An antibody Fv against bacterial S-ribosylhomocysteine lyase

The target enzyme: MEKIASFQVNHKKLNRGIYVSRFDEINGNYITTFDVRMKLPNREPVINIAELHTIEHLGATFLRNHPTKKDDIIYFGPMGCRTGFYLILKGKLESKDIVELMKEMFNFIK

The starting Fv, heavy and light variable domains: VH: EVQLLESGGDLIQPGGSLRLSCAASGVLFIVLILSWVRQAPGKGLEWVSIIWIPGETFYADSVKGRFTISRDNSKNTLYLQMHSLRAEDTAVYYCARVRPSGYMDVWGKGTTVTVSS VL: DIVMTQSPSFLSASVGDRVTITCRASQGIDIYVAWYQQKPGKAPKLLIQAASTLQSGVPSRFSGSGSGTEFTLTISSLQPEDFATYYCQQHFDTPSTFGQGTKVEIK

In silico complex, binder last:
């Protein structure tokens, strides 16, 4: 896993950071998978199930309707371990490229 | 456009082993959450196993320790490896695409496993 | 595990009838119920997710409602192609669980 700078973009929602989990090249196009980590694995309680569903639903709604990024969103969904979400975008991106998007998303959720 | 196709179902004796396959097409395989759901003859649907992104797995208690779900991204294929098969494992086995909120919107046609002496 | 209990188990109806199927959860699951239709020899087909959200391509005579622990699937005017078995599924938590099914047969 490539190590990328972490960001804390929302004191209530994104307090653990954004990491590039992997890059993939498919048919000459790059995609980037981000680990949006909200809880420290094995050190904090996992996200409440109801909250997980709320974040997934409202986050997906926000992303699907985003004025400039909606066509670049390939996937948004929870981790099975309930400590965060995966976000997959078109392009070869870095964590800094999605900081503002995540701040917008979590502001929309609240 | 997303299509799932199961194979590998067979007649097998108790205690035997069998591997089911589910080939996926029409979608980027690495973004799929996939599940096995089975249905015994004349019975309802029973969830068996799920594999999340990036590869976290969960099992029903009835199969835990005997069944292993896995995926081969180079072949766009999901597997269910079954060991120590019992008569109660007799069923049609479906693979299904699971959406992030947990419902299953694409299903394969199923493959039949019969465990009998 | 969250137990889903459907009623009735069997239902005999005529074309044009209004059909209601109920599903109860053993604990609160918010709106996270899906409904599936299954015809003999075929895979299940998703009709509704999140209690009331109709899947694309599903006829508008199908509707769903409920929250918490009690949920209903309604077919407003039964058509010949609607004779099938219907399952509810909670998709609130893992392991996901299904009701035992409701078979809707022609009268």

Residues are numbered sequentially along each chain, not by an antibody scheme. Antibody residues are called heavy or light, and all others are the target's.

The site spans a sheet, a loop and a helix. Heavy CDR1 and CDR2 lie against strand residues including D24, I26, Y75 and Y86, and CDR2 also meets loop residues G80 and C81. Heavy CDR3 reaches Y75, G77 and the helical target residue E56. The light chain covers I49 and H53 on the helix and forms a salt bridge with R82. All structures and effects on binding here are computed predictions, not measurements.

The first step is heavy V31A, and the variant is predicted to bind more strongly than the starting design. The CDR1 valine rests against Y75, whereas alanine only grazes I74, Y75 and I88. Heavy L28 also shifts from I26 to I74, so the smaller side chain may let the loop settle more comfortably on the sheet. The substitution is kept.

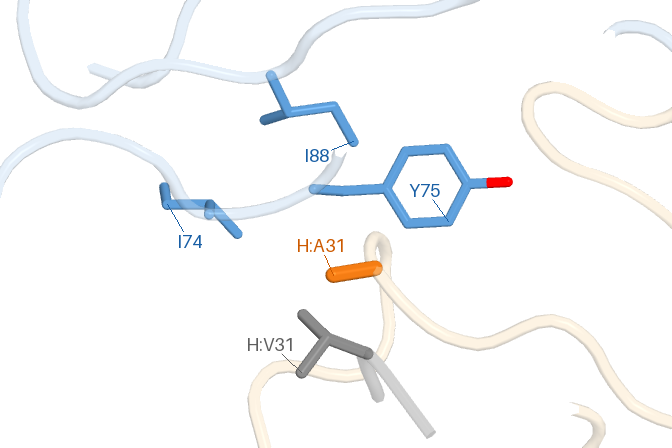
Heavy V31A beside I74, Y75 and I88, with the old side chain gray, the new one orange and target residues blue. Each close-up shows one of several predicted models, with close polar atoms joined by dashes; the text follows the consensus of the predictions, so the two can differ.

If heavy I53L/S101E and light Y32E are made, predicted binding is far worse than for the best design so far. Originally, heavy I53 lies against Y75, Y86 and I88, heavy S101 skims H53 and target E56, and light Y32 touches H53. The variant has no reliable placement on the target. New carboxylates near target E56 could be repelled, but no single cause can be assigned.

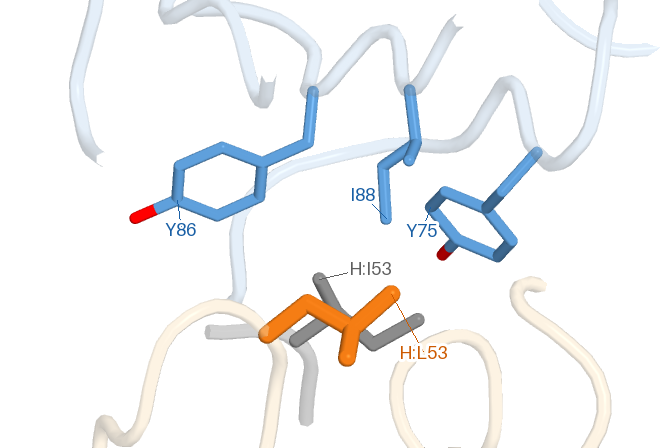
Heavy I53L with target Y75, Y86 and I88.

In silico, heavy W52Y/I53V with light T94R should raise affinity greatly. Heavy Y52 keeps the tryptophan's contact with G80, and heavy V53 retains Y75 while giving up Y86 and I88. In light CDR3, arginine replaces a threonine with no steady contact and hydrogen bonds to the G80 backbone, despite the like charge of nearby R82. Either the new bond or the trimmer CDR2 may help, and all three substitutions are carried forward.

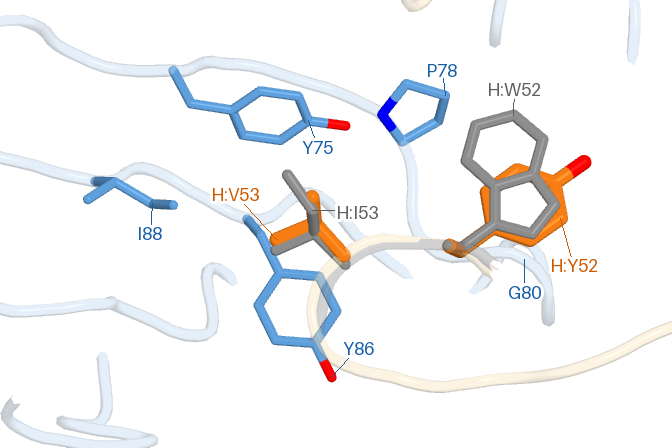
Heavy I53V and W52Y with target Y75, P78, G80, Y86 and I88.

The variant with heavy A31V/E56R and light F92Y is expected to bind far less strongly, and it is dropped. Its pose is too uncertain for contacts to be read. It undoes the earlier alanine substitution, adds a hydroxyl to the ring lying on I49 and H53, and reverses the charge of a residue that bonds to the G80 and C81 backbone. Any of these could contribute.

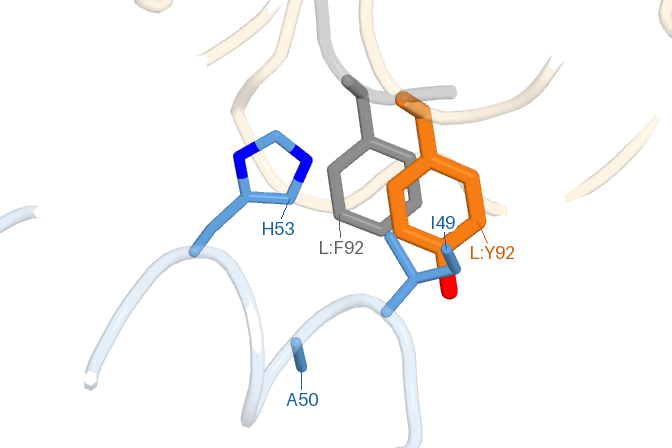
Light F92Y with target I49, A50 and H53.

With heavy P54M, the Fv is predicted to bind better. Proline touches only Y86, while the long, flexible methionine also spreads over S21, R22 and T33. The heavy V53 backbone gains a hydrogen bond to R22, and heavy E56 gains one to Y86 while easing away from C81. Fuller coverage of the sheet and a freer backbone plausibly explain the gain, and this becomes the best design so far.

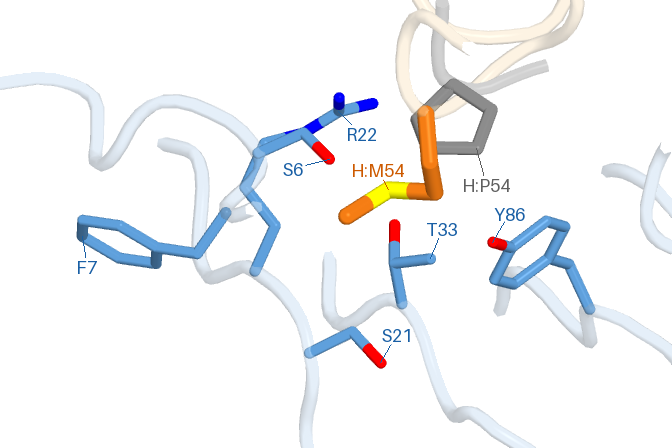
Heavy P54M with target S21, R22, T33 and Y86, among others.

Heavy S101T with light Y32K/F92L should lower computed affinity, and the set is discarded. Threonine presses more closely on target E56, and lysine maintains the contact with H53. Leucine keeps I49 and the backbone bond to H53 but covers less of the helix, and light H91 loses its own bond to H53. The helix seems less well held, though the share of each substitution is unclear.

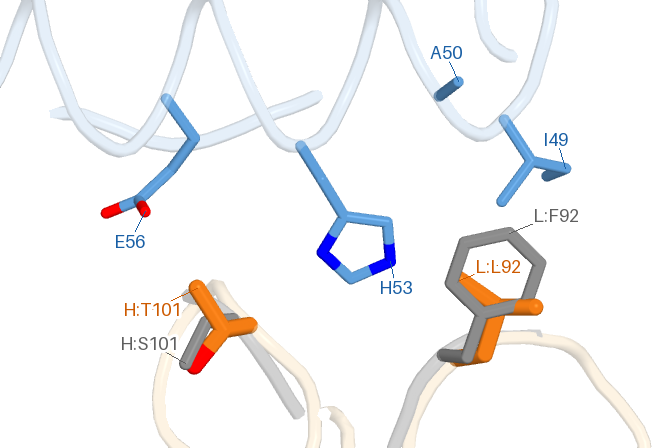
Light F92L and heavy S101T with target I49, A50, H53 and E56.

The heavy I30L variant appears, in the model, to bind about as strongly as the best design so far. Leucine preserves the D24 contact and the backbone bond to R22 but lets go of I26 and I31, which suggests those contacts add little. Isoleucine stays.

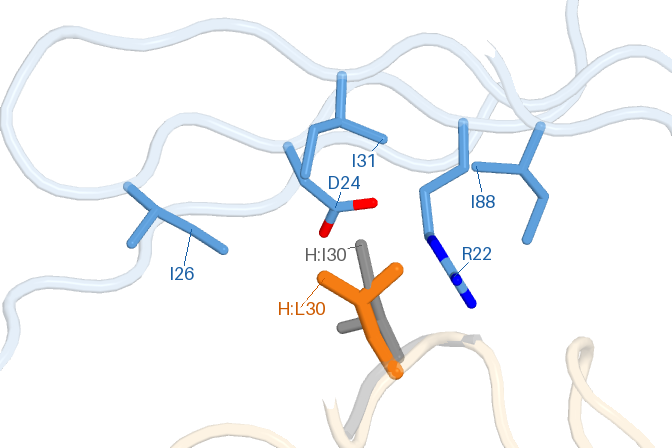
Heavy I30L with target R22, D24, I26, I31 and I88.

If light F92L is made alone, the Fv is expected to bind equally well, so it is not adopted. Leucine loses A50 but touches I49 and H53 and keeps the backbone bond to H53. The light H91 bond again disappears, evidently at little cost. The earlier decline therefore probably involves heavy S101T, light Y32K or the combination.

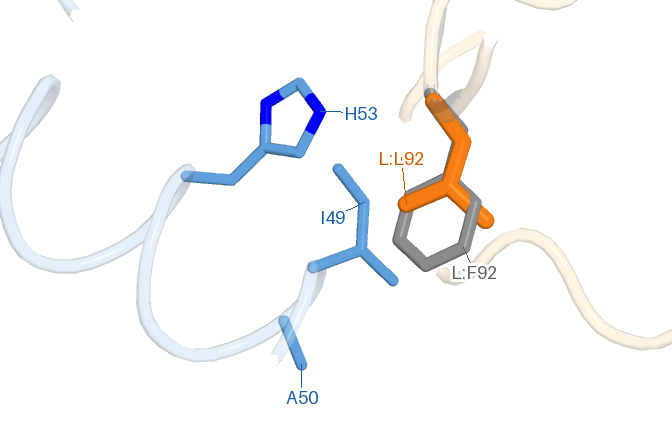
Light F92L with target I49, A50 and H53.

In silico, light Y32W should leave affinity about the same. The larger CDR1 ring extends from H53 to H57, while heavy I30 loses I26. The extra coverage brings no net gain, and tyrosine remains.

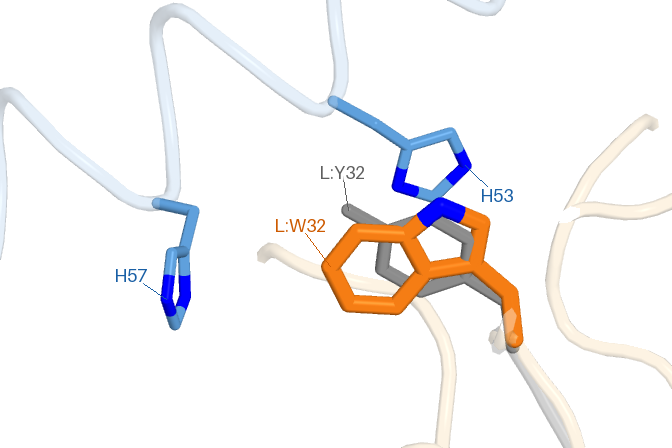
Light Y32W with target H53 and H57.

Heavy S101H with light Y32H/F92N gives a variant predicted to bind less strongly, and it is set aside. Heavy H101 hydrogen bonds to H53 and target E56 and reaches H57, and light H32 still touches H53. Light N92 keeps the backbone bond but loses the phenylalanine's nonpolar contacts with I49, A50 and H53, and the light H91 bond goes too. The new polar bonds may not repay that lost hydrophobic cover.

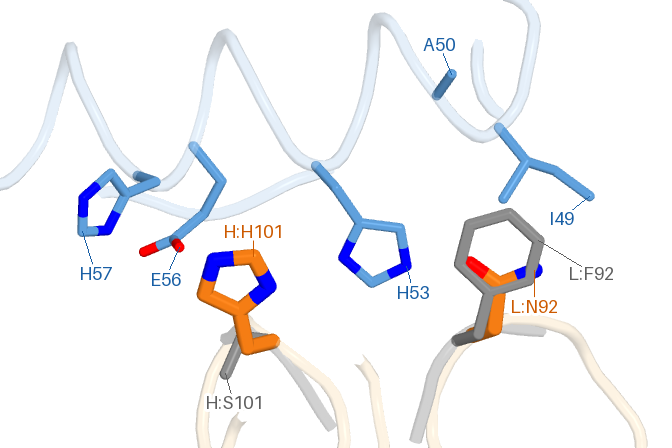
Light F92N and heavy S101H with target I49, A50, H53, E56 and H57.

If heavy A31N/Y52D and light Y32W are made, modelled binding is worse. Heavy N31 moves in on I74 and Y75 and bonds to the I74 backbone, while heavy D52 trades ring contact with G80 for a backbone bond. Heavy E56 loses its bond to Y86, and heavy I30 loses I26. Since light Y32W is neutral alone, the heavy pair is the likelier cause, perhaps because burying polar groups costs more than their bonds return. None is retained.

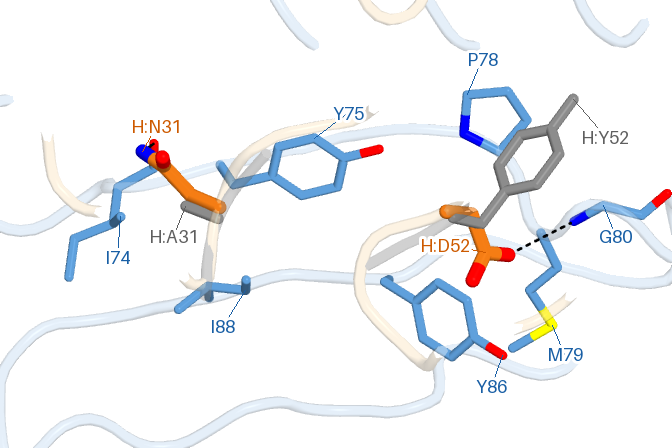
Heavy A31N and Y52D with target I74, Y75, G80 and neighbouring residues.

Heavy F58Y should make little difference to computed affinity. The ring stays on G80, and the added hydroxyl bonds to the G80 and C81 backbone. Those bonds may simply replace ones made with water, and phenylalanine is kept.

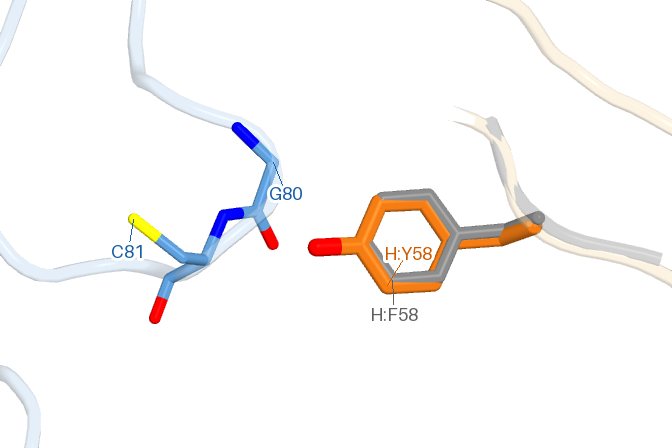
Heavy F58Y with target G80 and C81.

The variant carrying heavy V53F/S101E and light R94E is predicted to bind far less strongly. No dependable pose emerges, so explanations are tentative. Phenylalanine may crowd the space valine occupies by Y75 and Y86, heavy E101 again brings negative charge toward target E56, and light E94 removes the arginine that bonds to G80. The set is rejected.

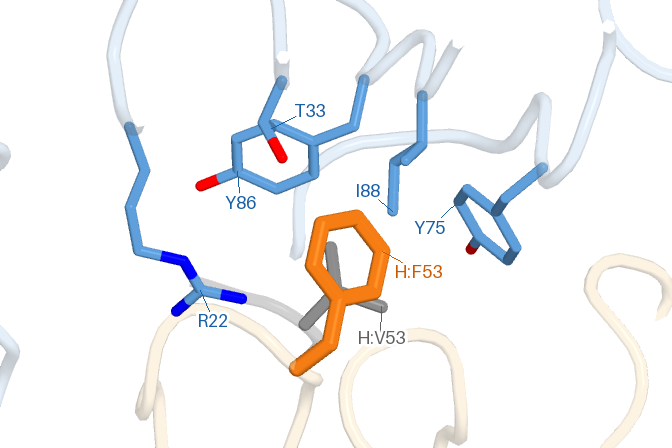
Heavy V53F with target R22, T33, Y75, Y86 and I88.

With heavy V53L/M54Y/F58M, the Fv is expected to bind far worse, and these too are dropped. Leucine still touches Y75 and Y86 but loses the backbone bond to R22. Tyrosine bonds to S21 yet leaves T33, and methionine fails to hold G80. Heavy CDR1 gains contacts with I26 and Y75, apparently too little to offset a poorer CDR2 fit.

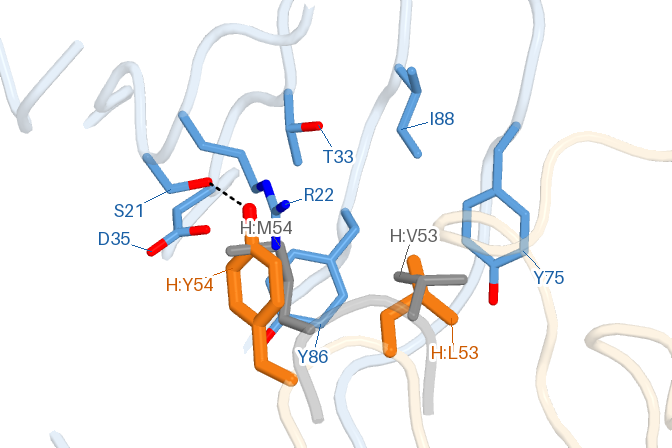
Heavy M54Y and V53L with target S21, R22, T33, Y75, Y86 and neighbouring residues.

In silico, heavy S101A should not appreciably alter affinity. Like serine, alanine only brushes H53 and target E56, so the hydroxyl seems dispensable. Serine stays in place.

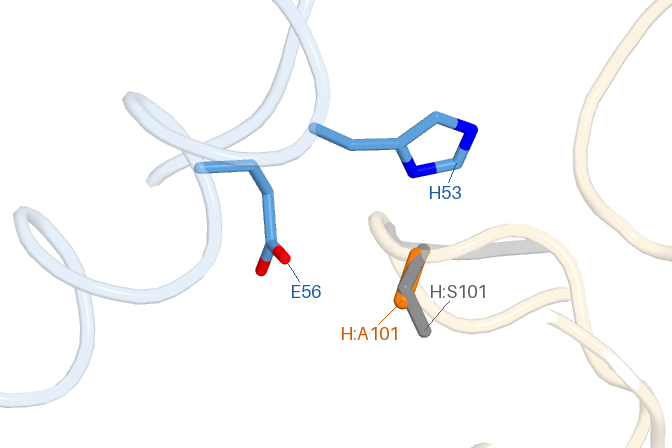
Heavy S101A with target H53 and E56.

The heavy E56Y variant is predicted to bind about as strongly as the best design so far. Tyrosine lies against G80 and C81 without the glutamate's hydrogen bonds, and heavy Y52 gains P78 and M79. On the sheet, contacts with I26 and S21 and the heavy V53 bond to R22 are lost. Gains and losses seem to cancel, and glutamate is retained.

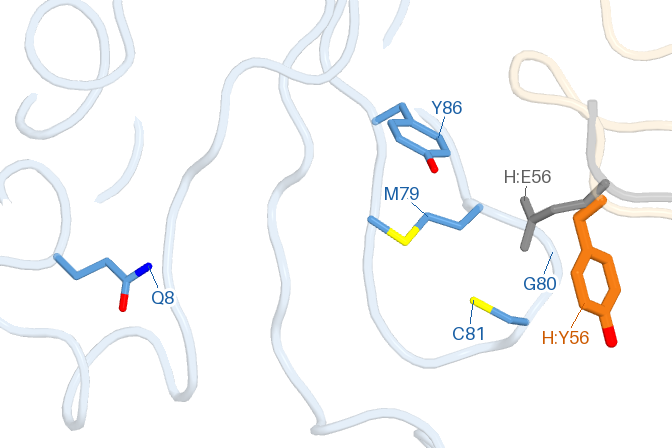
Heavy E56Y with target Q8, M79, G80, C81 and Y86.

If light D93E is made, the Fv should bind equally well in the model. The longer acid keeps I49 but loses the salt bridge to R82, suggesting that this pairing contributes little. The substitution is not taken up.

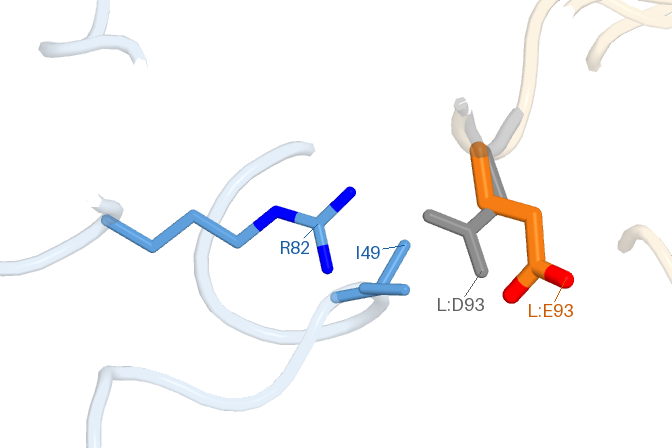
Light D93E with target I49 and R82.

The best design overall carries heavy V31A/W52Y/I53V/P54M and light T94R. It has a confidently modelled interface and is predicted to bind far better than the starting Fv.

Its sequence: VH: EVQLLESGGDLIQPGGSLRLSCAASGVLFIALILSWVRQAPGKGLEWVSIIYVMGETFYADSVKGRFTISRDNSKNTLYLQMHSLRAEDTAVYYCARVRPSGYMDVWGKGTTVTVSS VL: DIVMTQSPSFLSASVGDRVTITCRASQGIDIYVAWYQQKPGKAPKLLIQAASTLQSGVPSRFSGSGSGTEFTLTISSLQPEDFATYYCQQHFDRPSTFGQGTKVEIK

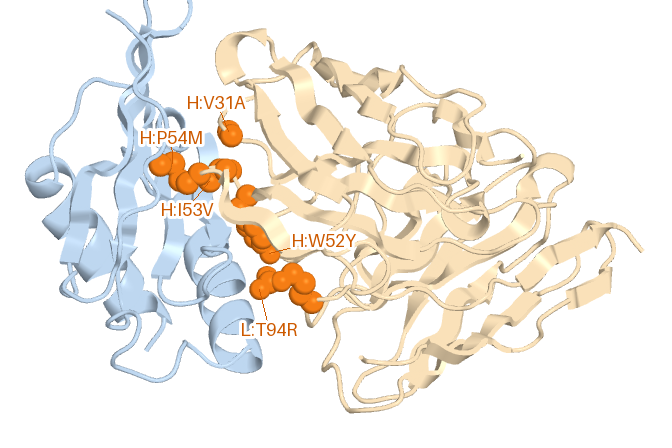
The final complex, with the target pale blue, the Fv pale orange and side chains that differ from the start shown as orange spheres.

On the sheet, the predictions favor a small alanine at heavy 31 and a flexible methionine at heavy 54, the two gains seen in isolation. Valine suits heavy 53 beside Y75 and Y86, where every variant with leucine or phenylalanine fares much worse, though always alongside other substitutions. Around G80, the favored arrangement has aromatic rings at heavy 52 and 58, glutamate or tyrosine at heavy 56, and arginine at light 94. On the helix, it has a hydrophobic residue at light 92, tyrosine or tryptophan at light 32, and serine or alanine at heavy 101.

The predictions argue against combinations that put acid or bulk near target E56, or that exchange nonpolar cover for polar groups. Additional hydrogen bonds alone are no guarantee of better predicted binding at this site.